The target is a DUF4939 domain-containing protein from Oryzias.

Target sequence: MNGTVSPATVHAPVNPASSAPENIRLQPEPFFGDVEACRGFLLQCQLICQQAPRFYQTDHSKITLIINSLRSKALQWAQAFLSANPISHLFYERFLGEFRLIFDQPRKQEEDSPDT

Starting antibody Fv, with heavy (HC) and light (LC) chains each numbered sequentially: VH: EVQLVQSGAEVKKPGASVKVSCKASGYTIDFNPMHWVRQAPGQGLEWIGYILELLERTTYARKFQGRVTMTADTSTSTVYMELSSLRSEDTAVYYCARLPPSLDHDKDYWGQGTLVTVSS VL: DVQVTQSPSSLSASVGDRVTITCRSSQSLYDSDGFAGYSWYLHKPGKAPQLLIYEISNMASGVPDRFSGSGSGTDFTLTISSLQPEDFATYYCQQRYSGPVTFGQGTKVEIK

Predicted starting complex, target first:
């Protein structure tokens, strides 16, 4: 009884180091510009950067994480902002301050409005 | 260059409403908050609120909540502030302004002011 | 609401004098990174206000070097190092982080 089974091709063993030592697969939930979601979104970005400090060691890499997670009106704002402020001269703290000024809901006063 | 041009002076009776316009040129009203500030005779500057068209958001000072409405027409680059139930203490010069920080964060821009007089 | 109080309400000074105006907030305001949105404006009768200082200590475009801002916590100051005749005006501090904006009551500076 002769099978026609081809031998399985065996490649070199999977290199255990090919798994990323930092978890760069983490992504925040996308941010659409809703004020009530701003602080949670920024917290997720902060924690993601802290989990992969070698990958997120530059201002540019941190800003890119945020921009790539923006959608809708938040992305429209970022496009306008970056047109006026080239990313090559942009510090993370500057970007974050401008972002929060537009999208953050400070002092809890706006919490009386957000869930409706 | 950014310019903010407001509508002309108005005289109103108590209980009426007034709607002041602010036309922007060289300034993208979609992506920047537009603020309204007033100064009554002998008084300091008083913030009324802002409108941010991008987010369809208005934020008003508590004193004006329920009496003020801000709208924008992006096709004409014009922002409007309407104040209802006018009283004599609403007599003031009303300014539209782009306040920092914003996209051009080291500058502010103000309209020329609109005098609203409320008298019986 | 946050209250913002200026001191003094008025002052008289000579050309060349150093002038200091203070602004105090009723509560310490910080964003999540410690930034506070305090600004200083100059206002002359019949003219729109003019920005002098934003974010505590940054000079606005076109503002002369004699103007400077400083402060932390609840206390903020505007300093004019050498008063000039054109500096006769009313000066306002403004608190703005995000949400409502509050102006101080103003400080009138008279030049002799």
């Amino acid at each position: 009884m002769n099978g026609t089974v081809s031998p399985a091709t065996v490649h070199a063993p999977v290199n255990p180091a090919s798994s990323a030592p930092e978890n760069i697969r983490l992504q925040p939930e996308p941010f659409f510009g809703d004020v009530e979601a701003c602080r949670g979104f920024l917290l997720q970005c902060q924690l993601i950067c802290q989990q992969a400090p070698r990958f997120y060691q530059t201002d540019h890499s941190k800003i890119t994480l945020i921009i790539n997670s923006l959608r809708s009106k938040a992305l429209q704002w970022a496009q306008a902002f970056l047109s006026a402020n080239p990313i090559s001269h942009l510090f993370y703290e500057r970007f974050l301050g401008e972002f929060r000024l537009i999208f953050d809901q400070p002092r809890k006063q706006e919490e009386d409005s957000p869930d409706t | 260059e950014v310019q903010l041009v407001q509508s002309g002076a108005e005289v109103k009776k108590p209980g009426a409403s007034v709607k002041v316009s602010c036309k922007a040129s060289g300034y993208t009203i979609d992506f920047n908050p537009m603020h309204w500030v007033r100064q009554a005779p002998g008084q300091g500057l008083e913030w009324i609120g802002y409108i941010l068209e991008l987010l369809e958001r208005t934020t008003y000072a508590r004193k004006f909540q329920g009496r003020v409405t801000m709208t924008a027409d992006t096709s004409t680059s014009t922002v409007y502030m309407e104040l209802s139930s006018l009283r004599s203490e609403d007599t003031a010069v009303y300014y539209c302004a782009r306040l920092p920080p914003s996209l051009d964060h080291d500058k502010d821009y103000w309209g020329q002011g609109t005098l609203v007089t409320v008298s019986s | 609401d946050v209250q913002v109080t200026q001191s003094p309400s008025s002052l008289s000074a000579s050309v060349g004098d150093r002038v200091t105006i203070t602004c105090r907030s009723s509560q310490s305001l910080y964003d999540s990174d410690g930034f506070a949105g305090y600004s200083w404006y100059l206002h002359k009768p019949g003219k729109a206000p003019q920005l002098l200082i934003y974010e505590i200590s940054n000079m606005a475009s076109g503002v002369p070097d004699r103007f400077s801002g400083s402060g932390s916590g609840t206390d903020f100051t505007l300093t004019i190092s050498s008063l000039q005749p054109e500096d006769f005006a009313t000066y306002y501090c403004q608190q703005r982080y995000s949400g409502p904006v509050t102006f101080g009551q103003g400080t009138k500076v008279e030049i002799k």

All structures and binding effects described here are computed predictions, not experimental findings.

## Round 1: HC 54

HC p.Leu54Tyr replaces a CDR-H2 leucine that lies against target Lys73, Gln76 and Trp77, with a backbone hydrogen bond to Lys73. The substitution is predicted to be harmful. No reliable binding pose emerges, so a poor fit of the larger ring is only a guess.

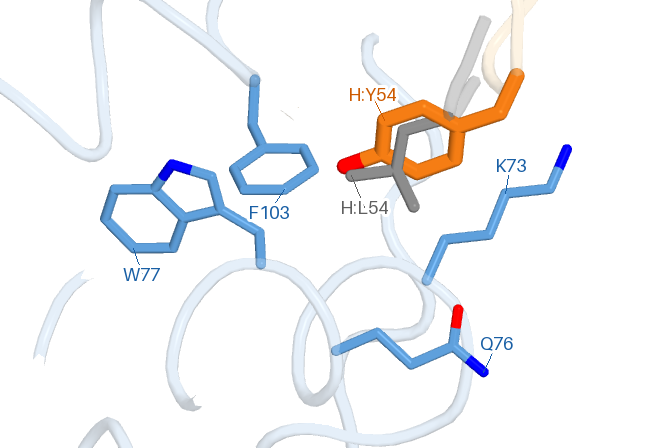
HC p.Leu54Tyr, with the old side chain gray, the new one orange, and target Lys73, Gln76 and Trp77 blue. The close-ups each come from a single predicted structure, whose polar contacts are dashed; only those that persist from model to model count as bonds in the text.

## Round 2: LC 100

LC p.Pro100Ile alters a CDR-L3 proline without steady target contact. It is predicted to be harmless, and the starting design remains the template. The pose shifts and the isoleucine grazes target Glu110, probably too lightly to matter.

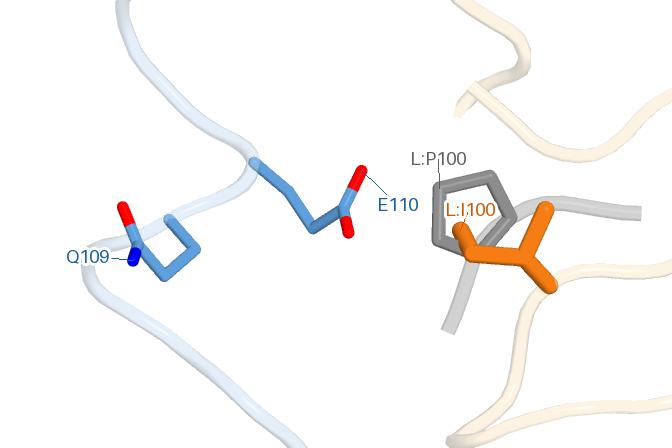
LC p.Pro100Ile with target Gln109 and Glu110.

## Round 3: HC 54 and LC 97

HC p.Leu54Val/LC p.Tyr97Pro changes the leucine beside target Lys73 and a CDR-L3 tyrosine that brushes target Arg100 and Pro106. A weaker binder is expected. The variant cannot be placed confidently; valine may lack reach, or proline may distort its loop.

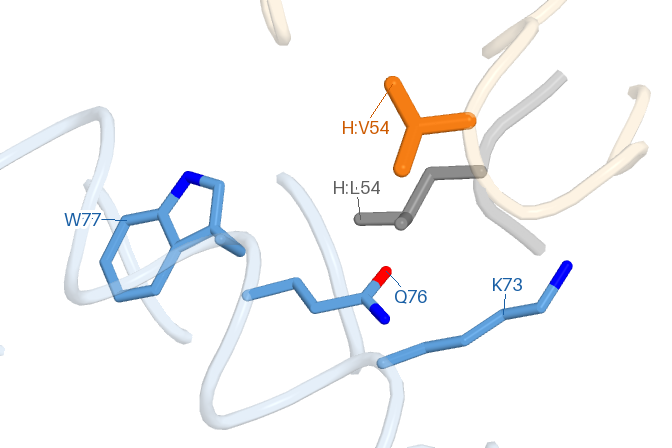
HC p.Leu54Val with target Lys73, Gln76 and Trp77.

## Round 4: HC 54 and 101

HC p.Leu54His/p.Pro101Tyr replaces the same leucine and a CDR-H3 proline resting on target Glu98 and Leu101. The pair is predicted to be harmless and is not kept. In a shifted pose, the histidine has no steady contact, while the tyrosine covers target Leu101 and Ile102, perhaps compensating with hydrophobic packing.

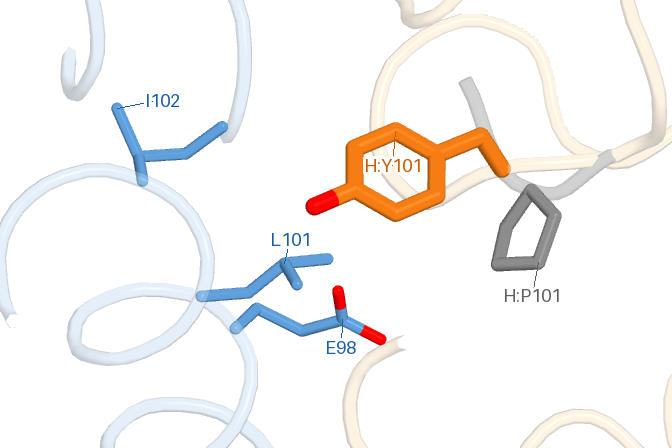
HC p.Pro101Tyr with target Glu98, Leu101 and Ile102, the old binder overlaid on the new pose.

## Round 5: HC 102 and LC 98

HC p.Ser102Leu/LC p.Ser98Tyr enlarges a CDR-H3 serine that skims target Glu98 and a CDR-L3 serine touching target Pro106. The variant is expected to be a stronger binder and becomes the template.

As the pose shifts, the leucine meets target Gly97, Glu98 and Leu101 and makes a backbone hydrogen bond with Arg94. The tyrosine spreads across target Arg100, Asp104, Gln105 and Pro106. Both plausibly bury surface that serine leaves exposed, though their contributions cannot be separated.

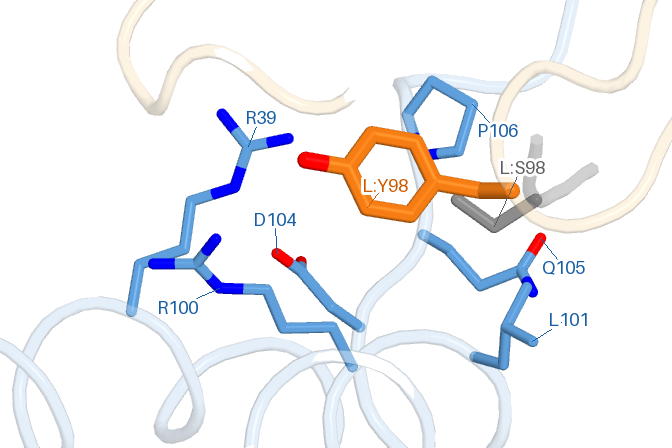
LC p.Ser98Tyr with target Arg100, Asp104, Gln105 and Pro106.

## Round 6: HC 104 and 105

HC p.Asp104Gly/p.His105Asp alters two CDR-H3 residues lacking steady contacts in the template. Predicted to be harmless, the pair is not retained. The glycine only grazes target Arg94 and the new aspartate finds no partner, suggesting that both positions are peripheral.

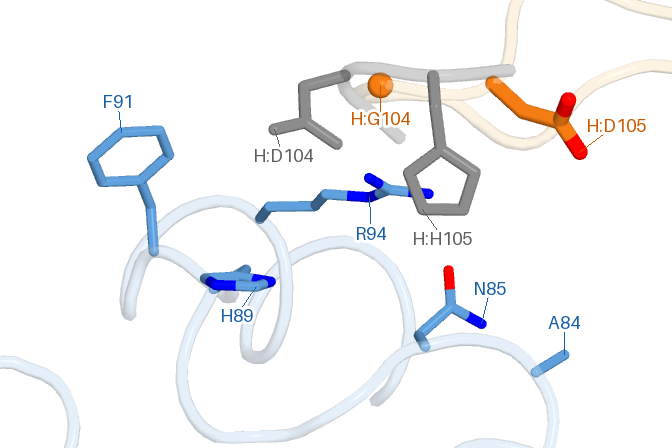
HC p.Asp104Gly/p.His105Asp with target Asn85 and Arg94.

## Round 7: HC 50, 54, 103 and LC 98

The substitutions are HC p.Tyr50His/p.Leu54Glu/p.Leu103Asn/LC p.Tyr98Ile. HC Tyr50 brushes target Gln105, HC Leu54 sits on target Lys73 and Trp77, HC Leu103 contacts target Phe81, Arg94 and Glu98, and LC Tyr98 covers the target loop around Gln105. A much weaker binder is expected. No dependable pose is found; making two packed leucines polar may contribute, as may losing the LC ring.

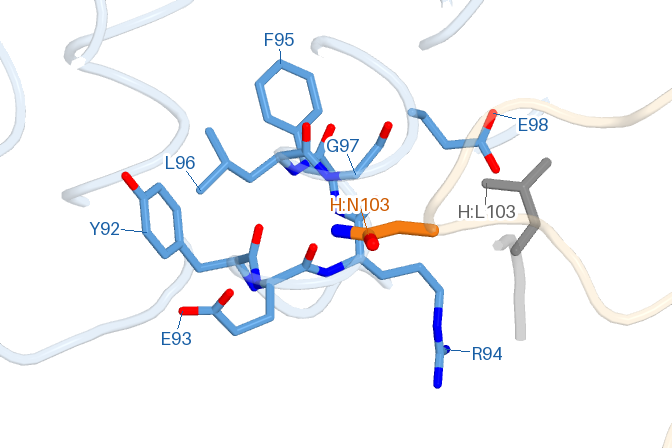
HC p.Leu103Asn, overlaid on the template's pose, with target Arg94 and Glu98.

## Round 8: HC 57 and 59

In CDR-H2, HC p.Arg57His/p.Thr59Val replaces an arginine hydrogen-bonded to the backbone of target Ile102 and a threonine without steady contact. The change is predicted to be harmless, and the template stands. The pose moves, bringing histidine against target Gln105 and Lys108 and valine against Pro106, which may offset the lost bond.

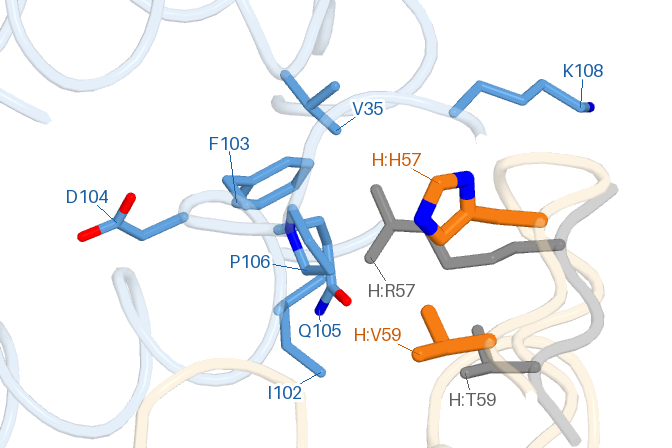
HC p.Arg57His/p.Thr59Val with target Ile102, Gln105, Pro106 and Lys108.

## Round 9: HC 104

HC p.Asp104Gly alone removes an aspartate with no steady partner. It is predicted to be harmless and is not adopted. Neighbouring HC Leu102 and Leu103 each lose an interaction with target Glu98, apparently at little cost.

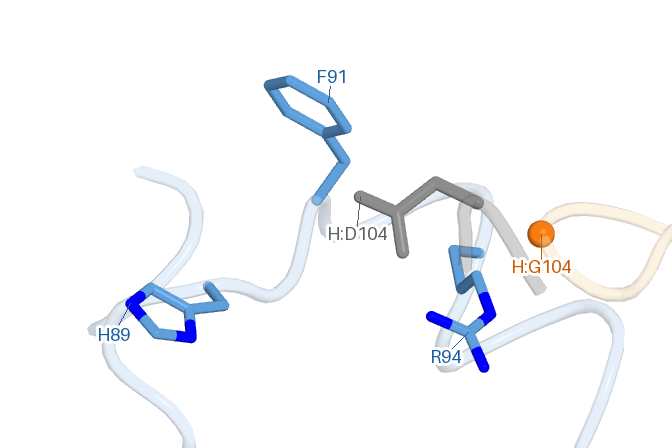
HC p.Asp104Gly with target His89, Phe91 and Arg94.

## Round 10: HC 54, 58, 102 and LC 97

HC p.Leu54Asp/p.Thr58Trp/p.Leu102Tyr/LC p.Tyr97Met replaces the leucines beside target Lys73 and Glu98, an unengaged threonine, and a tyrosine resting on target Pro106. The combination is predicted to be harmful. Its pose is uncertain, but a charge at a packing site or crowding by the new rings could be responsible.

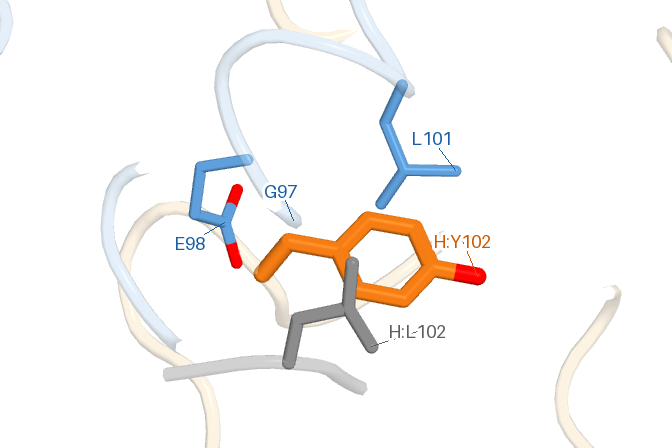
HC p.Leu102Tyr, overlaid on the template's pose, with target Gly97, Glu98 and Leu101.

## Round 11: LC 100

LC p.Pro100Ile recurs on the current template, where the proline still lacks steady contact. This time it is predicted to be helpful and is carried forward.

The isoleucine has no steady contact either. Elsewhere, HC Leu52 meets target Ile102, LC Phe35 meets target Arg100, and LC Tyr98 hydrogen-bonds to target Arg39, while HC Leu102 loses packing. The benefit is probably indirect: removing proline may reposition LC Tyr98, which is absent in round 2.

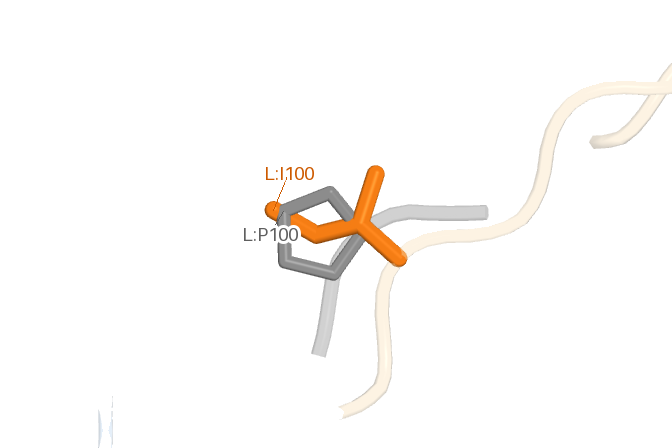
LC p.Pro100Ile, with no target residue near enough to draw.

## Round 12: HC 52 and 101

HC p.Leu52Ile/p.Pro101Arg changes residues lying against target Ile102 and Leu101, respectively. The variant is expected to be a far weaker binder. Isoleucine keeps its partner and arginine merely skims target Glu98, but the pose shifts and HC Leu54 loses its hold on target Lys73. That displacement may explain the loss, though neither substitution can be singled out.

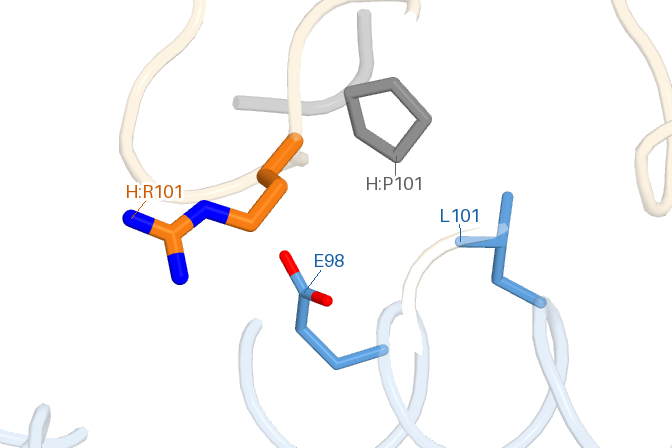
HC p.Pro101Arg with target Glu98 and Leu101.

## Round 13: HC 33, 104 and LC 35, 98

This round combines HC p.Pro33Met/p.Asp104Thr/LC p.Phe35Leu/p.Tyr98Gly. On the target, the CDR-H1 proline touches Ile102, the aspartate grazes Asn85 and Arg94, the CDR-L1 phenylalanine covers Gly97, Arg100 and Leu101, and the tyrosine bonds to Arg39 and Arg100. The set is predicted to be harmless and is not kept.

In the shifted pose, glycine retains little contact, but methionine reaches target Leu101, threonine Arg94, and leucine Arg100 and Pro106. These contacts may make up for the missing tyrosine.

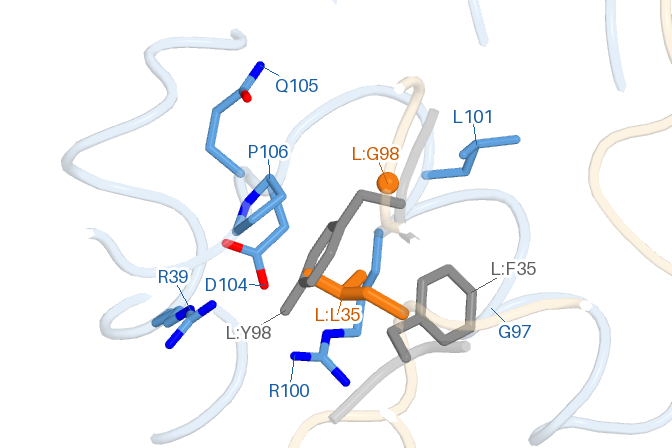
LC p.Phe35Leu/p.Tyr98Gly with target Arg39, Arg100, Leu101 and Pro106.

## Round 14: HC 33 and LC 34, 35, 101

HC p.Pro33Leu/LC p.Gly34Pro/p.Phe35Leu/p.Val101Ala replaces the proline on target Ile102, the phenylalanine on target Gly97, Arg100 and Leu101, and two residues without steady contacts. A stronger binder is expected, and all four substitutions enter the template.

LC Leu35 holds target Arg100 and Leu101, HC Leu33 and LC Pro34 make only glancing contacts, and LC Ala101 stays unengaged. The contacts do not explain the gain; proline may stiffen CDR-L1 favorably.

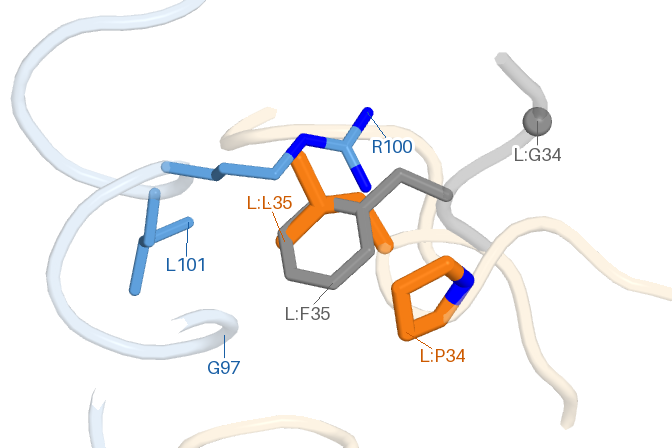
LC p.Gly34Pro/p.Phe35Leu with target Gly97, Arg100 and Leu101.

## Round 15: LC 35 and 98

LC p.Leu35Tyr/p.Tyr98Asn exchanges the leucine on target Arg100 and Leu101 and the tyrosine spanning target Arg39, Arg100 and Asp104 to Pro106. The pair is predicted to be very harmful. The pose shifts, leaving LC Tyr35 with only target Arg100 and LC Asn98 with only target Pro106. Lost packing and hydrogen bonds are a likely cause, perhaps less well compensated than in round 13.

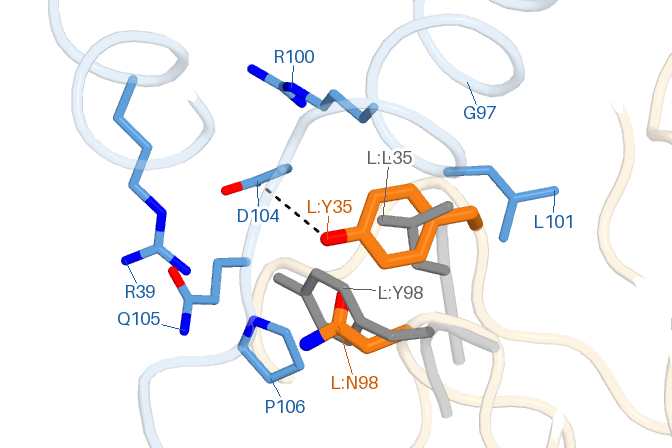
LC p.Leu35Tyr/p.Tyr98Asn with target Arg39, Arg100, Leu101 and Pro106.

## Round 16: HC 100 and 101

HC p.Pro100Lys/p.Pro101Arg replaces adjacent CDR-H3 prolines, the first without steady contact and the second now against target Glu98. The pair is predicted to be helpful and is kept.

The lysine stays unengaged, and the arginine lies against target Glu98. HC Leu102 gains a backbone hydrogen bond with that glutamate, HC Leu103 regains target Phe81, and LC Glu55 forms a salt bridge with target Arg94. Removing both prolines may let the loop settle better. Since the same arginine appears in round 12, its effect probably depends on context.

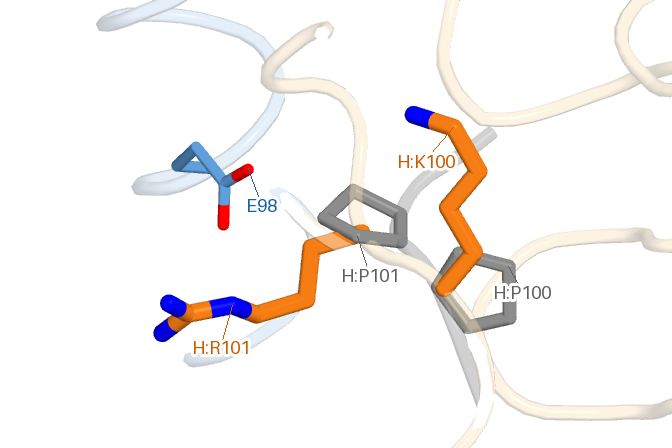
HC p.Pro100Lys/p.Pro101Arg with target Glu98.

## What the predictions favor

The best design carries the substitutions of rounds 5, 11, 14 and 16. Its interface is confidently modelled, and it is expected to be a far stronger binder than the start.

Final sequence: VH: EVQLVQSGAEVKKPGASVKVSCKASGYTIDFNLMHWVRQAPGQGLEWIGYILELLERTTYARKFQGRVTMTADTSTSTVYMELSSLRSEDTAVYYCARLKRLLDHDKDYWGQGTLVTVSS VL: DVQVTQSPSSLSASVGDRVTITCRSSQSLYDSDPLAGYSWYLHKPGKAPQLLIYEISNMASGVPDRFSGSGSGTDFTLTISSLQPEDFATYYCQQRYYGIATFGQGTKVEIK

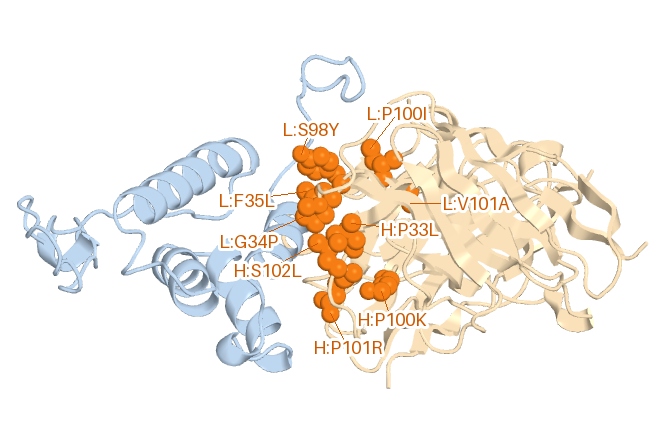
The final complex, with the target pale blue, the binder pale orange and the substituted side chains as orange spheres.

The predictions favor aliphatic packing along the target's helices: leucines at HC 52, 54 and 55 around target Lys73, Trp77, Ile102 and Phe103, at HC 102 and 103 around target Phe81 and Glu98, and at HC 33 and LC 35 on target Leu101. Aromatic rings extend this surface, with HC Phe31 against target Trp77 and LC Tyr98 across target Asp104 to Pro106, where it also hydrogen-bonds to Arg39 and Arg100. Acidic residues at LC 33 and 55 pair with target Arg100 and Arg94, although neither position is varied.

The predictions disfavor replacing HC Leu54 or LC Tyr98 without compensating contacts, though most of that evidence comes from combined substitutions. Changing HC 104 offers little. Loop prolines are worth varying even where they do not touch the target, but the predicted benefit depends on the rest of the design.